Biochemist: The target is an SMI1/KNR4 family protein from Gammaproteobacteria.

Target sequence: MPQGIRVFAKEFLVENYDCSEYLSKYEGGYYDNEACLQLLLPISEVAIDTKHQHLVIGHAGSDGIEFCYRIHKPGVWVFYPIEFEFQMVAANIGQLIEGWCNGTIKV

Starting minibinder: MIYEMNFTINVNGEEYYARKYLKSKEKLSDEELLRLLRKEAEKIAKEVYKEFKKIMKIPYIEMIATIEQVQ

Predicted starting complex, target first:
Amino acid sequence: MPQGIRVFAKEFLVENYDCSEYLSKYEGGYYDNEACLQLLLPISEVAIDTKHQHLVIGHAGSDGIEFCYRIHKPGVWVFYPIEFEFQMVAANIGQLIEGWCNGTIKV
Amino acid sequence: MIYEMNFTINVNGEEYYARKYLKSKEKLSDEELLRLLRKEAEKIAKEVYKEFKKIMKIPYIEMIATIEQVQ
Repeated sequence: MPQGIRVFAKEFLVENYDCSEYLSKYEGGYYDNEACLQLLLPISEVAIDTKHQHLVIGHAGSDGIEFCYRIHKPGVWVFYPIEFEFQMVAANIGQLIEGWCNGTIKV
Repeated sequence: MIYEMNFTINVNGEEYYARKYLKSKEKLSDEELLRLLRKEAEKIAKEVYKEFKKIMKIPYIEMIATIEQVQ
């Protein structure tokens, strides 16, 4: 028996999380070959966290640290689940990827 | 061949259901069935968002969709 698929209303995502760049350029995810890390998730694996009001689009490693958009806020953020804290790390995904790959953005 | 699509739609904690049927002369592969299911689910999700945004500030919409052969 096939498992269910999760689907979102893309207009809802764009209007509330300002995530058009992700949907247009990174819907298939982004894999960092040097770090052996799926930095950004494909859309089928994206998650909405209604408690902390953020859209999870990636992971920074094994510690549960998330890359995300925040509802009605600009930029790309990191969520630290142990501290329950957000830190803006880039203005957009292009800058996140560039900074991650050259080491200027760290978590 | 008759395939049954079932949609469970959660809007801010409330569940809604829809069902659609797909008739095909030939047996479709799992890959094709999932493609058709996703296409229909995205259409439904867009329609649900349009309706619920009229009555809610932030309609958190999540959908689980399944498809199976029933005939």

Structural biologist: Every structure and binding outcome here is predicted, with nothing measured.

Biochemist: What happens on changing the binder's methionine 63 to isoleucine and alanine 65 to glycine? Their backbones hydrogen-bond to target Val7 and Ile5, respectively.

Structural biologist: The predicted effect is negative, so the starting design remains the running best. Both bonds persist; glycine may loosen the strand, though the replacements aren't separated here.

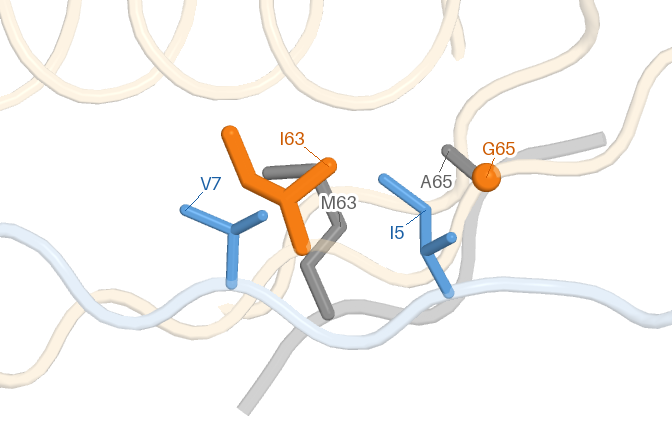
Methionine 63 to isoleucine and alanine 65 to glycine, with old side chains gray, new ones orange, and target Ile5 and Val7 blue. The close-ups each come from a single predicted structure, whose polar contacts are dashed; only those that persist from model to model count as bonds in the text.

Biochemist: How about alanine 45 to leucine, methionine 63 to isoleucine and threonine 66 to glutamate? Ala45, in the binder's helix, rests against target Ala9; Thr66 grazes target Gly4.

Structural biologist: The predicted effect is strongly negative. No reliable binding arrangement emerges, possibly because leucine crowds the helix against the target.

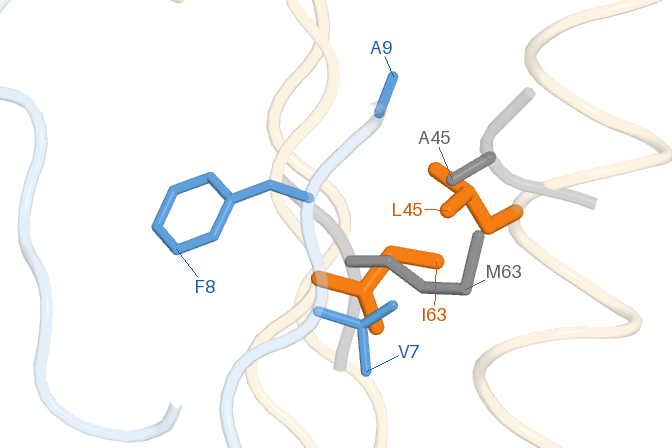
Alanine 45 to leucine and methionine 63 to isoleucine, beside target Val7, Phe8 and Ala9.

Biochemist: And leucine 37 to tyrosine, tyrosine 60 to serine and methionine 63 to tyrosine? Leu37 touches target Ile5, while the loop residue Tyr60 meets target Phe12, Ile48 and Thr50.

Structural biologist: Strongly negative in the prediction, with no dependable placement. Removing the loop's aromatic ring or adding bulk elsewhere could be responsible.

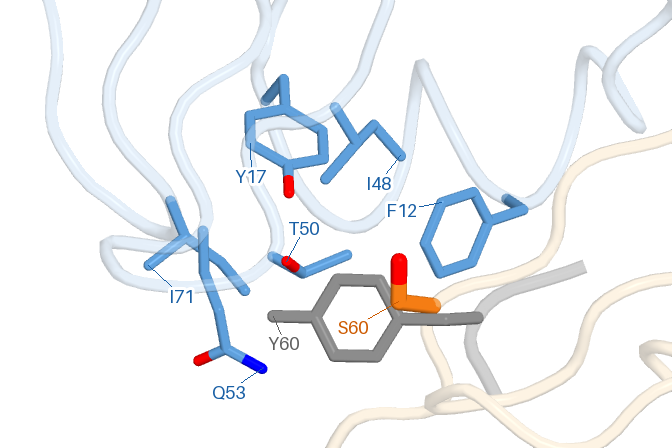
Tyrosine 60 to serine, near target Phe12, Ile48 and Thr50.

Biochemist: What about proline 59 to tyrosine alone? This loop proline lies against target Phe12.

Structural biologist: The predicted effect is positive, making this variant the running best. Tyrosine only brushes Phe12, but binder Ile61 now reaches that ring as Tyr60 leaves it, and binder Glu62 settles against target Arg6 and Phe8. The benefit may come from rearranged neighbours.

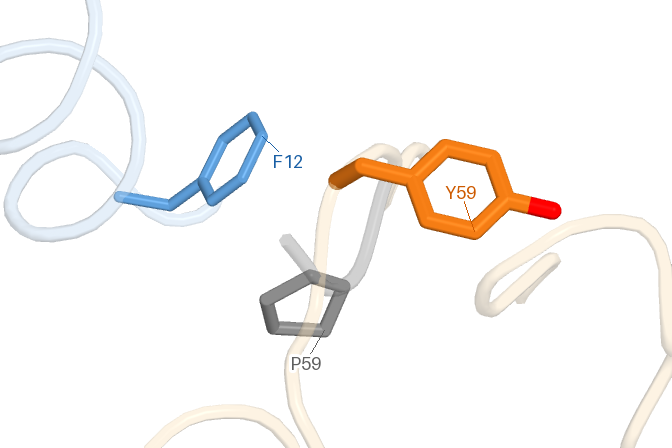
Proline 59 to tyrosine, beside target Phe12.

Biochemist: And methionine 63 to isoleucine by itself? Here methionine touches target Val7 besides bonding to its backbone.

Structural biologist: The predicted effect is neutral, so methionine stays. Isoleucine loses the packing but keeps the backbone bond, which probably matters more.

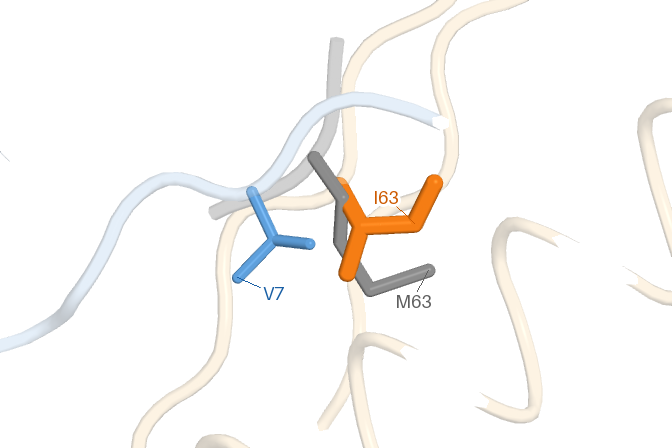
Methionine 63 to isoleucine, beside target Val7.

Biochemist: Consider isoleucine 58 to methionine, alanine 65 to leucine and glutamate 68 to lysine. The originals contact target Phe12, Ile5 and Met1, respectively.

Structural biologist: That has a large negative predicted effect, leaving no convincing complex. Leucine might obstruct strand pairing, but any of the replacements could contribute.

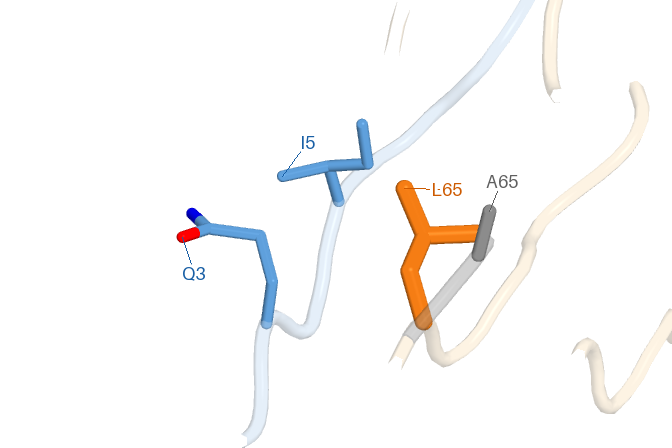
Alanine 65 to leucine, near target Gln3 and Ile5.

Biochemist: What of glutamate 42 to tyrosine, isoleucine 61 to methionine and methionine 63 to isoleucine? Glu42 sits near target Glu27 and, like Met63, touches target Val7; Ile61 meets target Phe12.

Structural biologist: The predicted effect is positive, and all three enter the running best. Tyr42 lies against target Val7 and Lys10, and Met61 spans target Ala9 and Phe12, although binder Glu62 loses its salt bridge to target Arg6. Trading charge repulsion for aromatic packing plausibly helps, but isn't isolated.

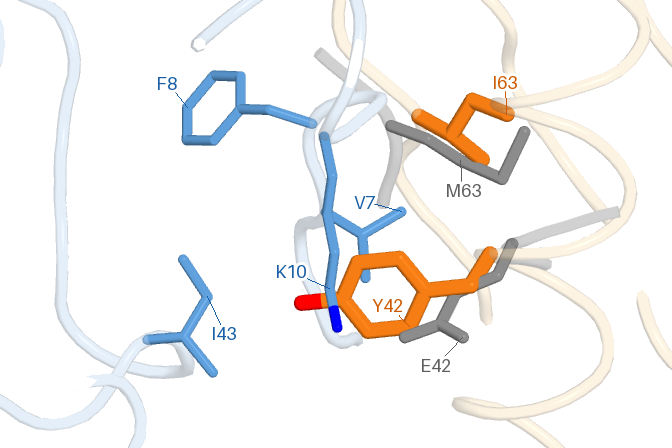
Glutamate 42 to tyrosine and methionine 63 to isoleucine, near target Val7 and Lys10.

Biochemist: Then tyrosine 42 to glutamate, tyrosine 59 to asparagine and isoleucine 63 to methionine? Tyr42 has those contacts, Tyr59 skims target Phe12, and Ile63 bonds to target Val7.

Structural biologist: Together their predicted effect is negative. Glu42 gives up tyrosine's packing and again approaches target Glu27, consistent with an acid being unwelcome there.

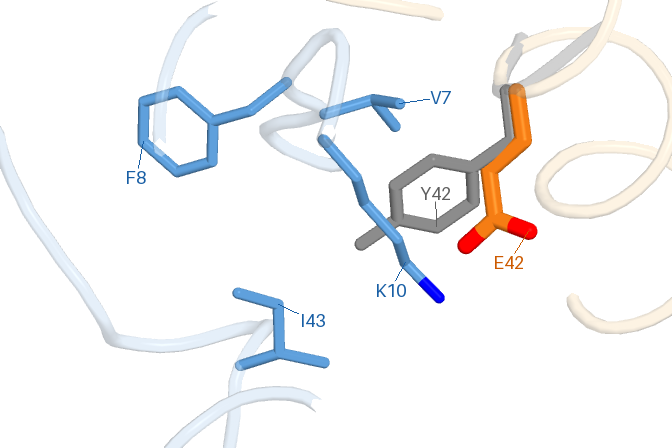
Tyrosine 42 to glutamate, near target Val7 and Lys10.

Biochemist: How do alanine 41 to glutamine and methionine 61 to isoleucine fare? Ala41 touches target Val7; Met61 touches target Ala9 and Phe12.

Structural biologist: The predicted effect is negative. Ile61 keeps those partners, and Gln41 adds a hydrogen bond to target Ile5's backbone, but binder Ala65 stops packing against Ile5. Glutamine may disturb the close fit.

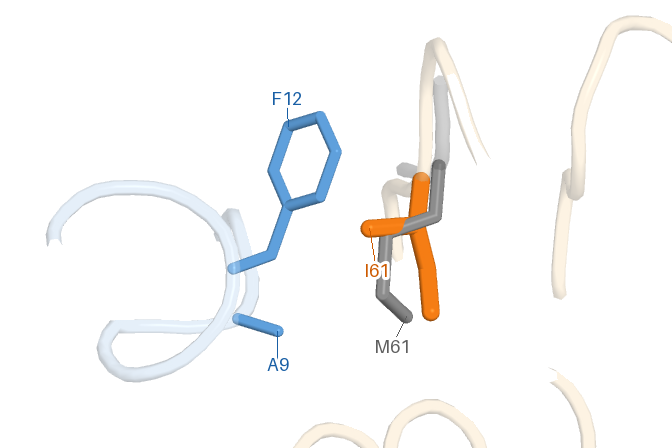
Methionine 61 to isoleucine, beside target Ala9 and Phe12.

Biochemist: What about just alanine 45 to tyrosine, at the contact with target Ala9?

Structural biologist: On its own, it has a strongly negative predicted effect. The binder finds no trustworthy position, suggesting there is no room for a ring.

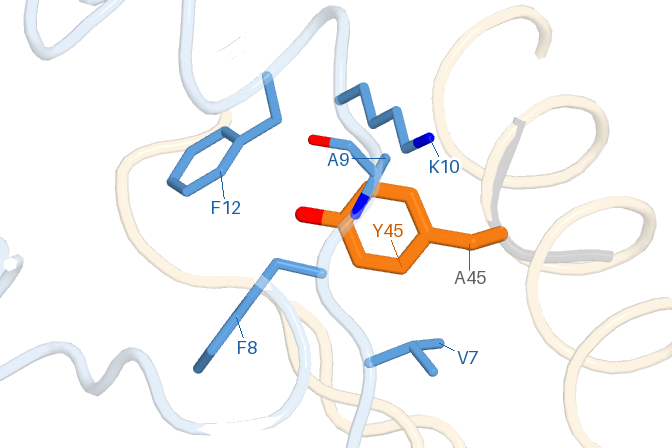
Alanine 45 to tyrosine, overlaid on the earlier design's pose, near target Phe8, Ala9 and Lys10.

Biochemist: And alanine 45 to histidine with methionine 61 to isoleucine? Both originals touch target Ala9.

Structural biologist: Again the predicted effect is strongly negative. His45 contacts target Val7, Phe8 and Ala9, hydrogen-bonding to the last one's backbone, while binder Tyr49 and Ile61 lose touch with Ala9. Added contacts apparently cannot compensate for bulk here.

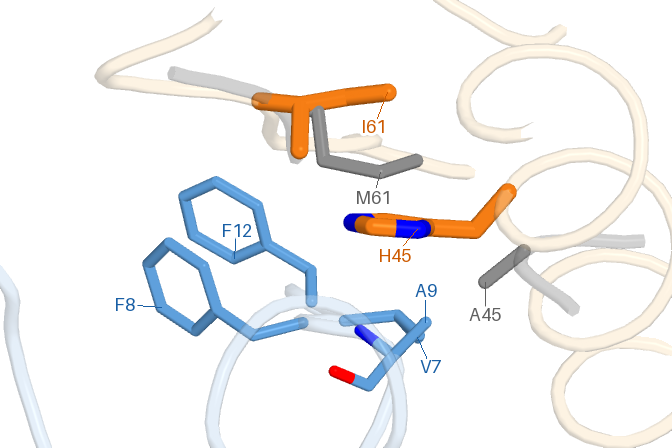
Alanine 45 to histidine and methionine 61 to isoleucine, near target Val7, Phe8, Ala9 and Phe12.

Biochemist: What follows from lysine 53 to tryptophan and isoleucine 64 to methionine? Lys53 forms a salt bridge with target Glu15; Ile64 leans on target Arg6.

Structural biologist: A negative predicted effect. Met64 retains its partner, but Trp53 makes no lasting contact, and binder Tyr49 stops packing against Glu15. Losing the charge pair is a likely cost.

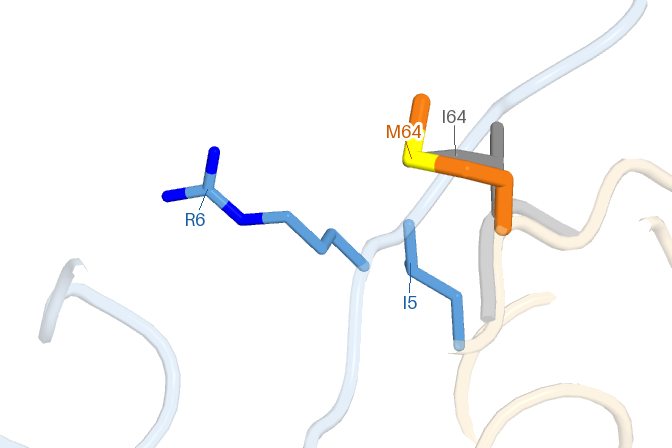
Isoleucine 64 to methionine, beside target Ile5 and Arg6.

Biochemist: Consider isoleucine 58 to valine, tyrosine 59 to leucine and methionine 61 to serine. All border target Phe12, Tyr59 only lightly.

Structural biologist: The predicted effect is about neutral, and the running best stands. All still reach Phe12, though Ser61 loses target Ala9, so this stretch seems fairly tolerant.

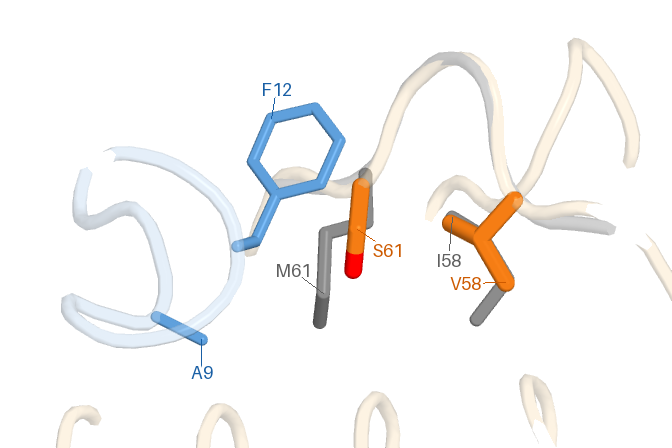
Methionine 61 to serine and isoleucine 58 to valine, near target Ala9 and Phe12.

Biochemist: How about tyrosine 59 to proline and glutamate 62 to aspartate? Tyr59 grazes target Phe12; Glu62 lies against target Arg6 and Phe8.

Structural biologist: With a positive predicted effect, this variant becomes the running best. Asp62 keeps that packing and restores the salt bridge to Arg6, while Pro59 brushes target Phe12, Asn16 and Ile71. The shorter acid may position its charge better, though proline could contribute in this setting.

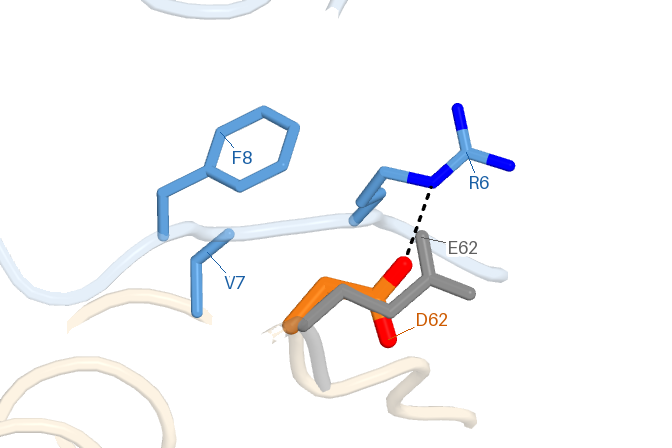
Glutamate 62 to aspartate, beside target Arg6, Val7 and Phe8.

Biochemist: And alanine 45 to methionine with alanine 65 to phenylalanine? These sit against target Ala9 and Ile5, respectively.

Structural biologist: The predicted effect is strongly negative, with no credible docking. Both sites probably lack space for large side chains.

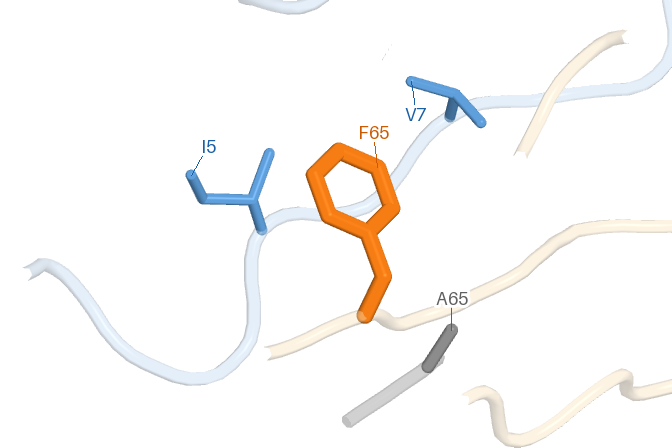
Alanine 65 to phenylalanine, near target Ile5 and Val7.

Biochemist: What about tyrosine 42 to arginine and isoleucine 64 to methionine? Tyr42 covers target Val7 and Lys10; Ile64 touches target Arg6.

Structural biologist: This pair's predicted effect is negative. Arg42 only skims target Val7 and Glu27, Met64 adds target Ile5, and binder Met61 loses target Ala9. Lost aromatic packing may explain it, but Met64 also appears in another unfavorable variant.

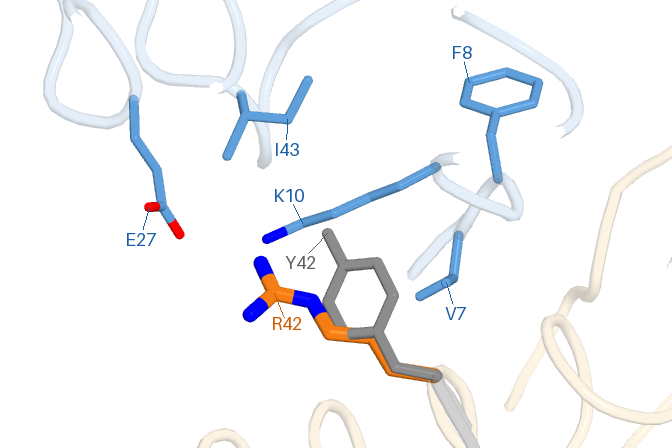
Tyrosine 42 to arginine, near target Val7, Lys10 and Glu27.

Biochemist: Which design is best overall?

Structural biologist: The one carrying glutamate 42 to tyrosine, isoleucine 61 to methionine, glutamate 62 to aspartate and methionine 63 to isoleucine, with Pro59 restored. Relative to the start, the predicted effect is strongly positive, and the interface is confidently modelled.

Final sequence: MIYEMNFTINVNGEEYYARKYLKSKEKLSDEELLRLLRKEAYKIAKEVYKEFKKIMKIPYMDIIATIEQVQ

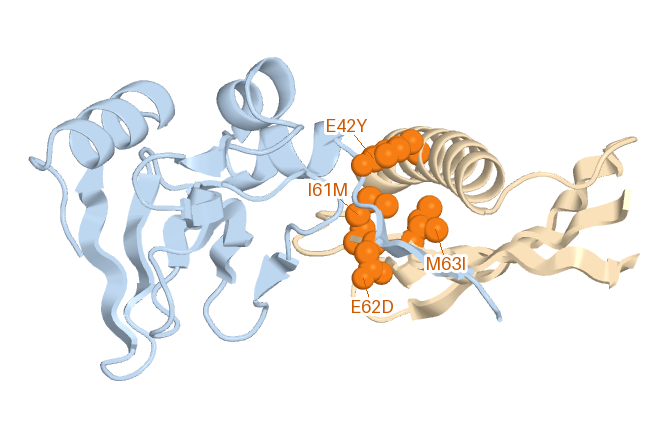
The final complex, with the target pale blue, the binder pale orange and side chains differing from the start as orange spheres.

Biochemist: So what does this target want from a binder?

Structural biologist: The predictions favor a strand that pairs with the target's strand, and a helix packed closely alongside. Binder positions 63 and 65 supply backbone hydrogen bonds to target Val7 and Ile5. Methionine or isoleucine serves at 63, while alanine is favored at 41, 45 and 65. The evidence is clearest at 45, where every larger residue tried accompanies a large setback.

Around that core, they favor aromatic Tyr42 against target Val7 and Lys10, Asp62 pairing with target Arg6, and Lys53 pairing with target Glu15, though these preferences come from combined replacements. Binder Tyr49, Ile58 and Met61 cover target Phe12, with some latitude at 58 and 61, and binder Tyr60 lays its ring against target Phe8, Ile48 and Thr50.

The predictions argue against bulk at the alanine sites, glycine at 65, a charged residue at 42, and giving up the salt bridge at 53.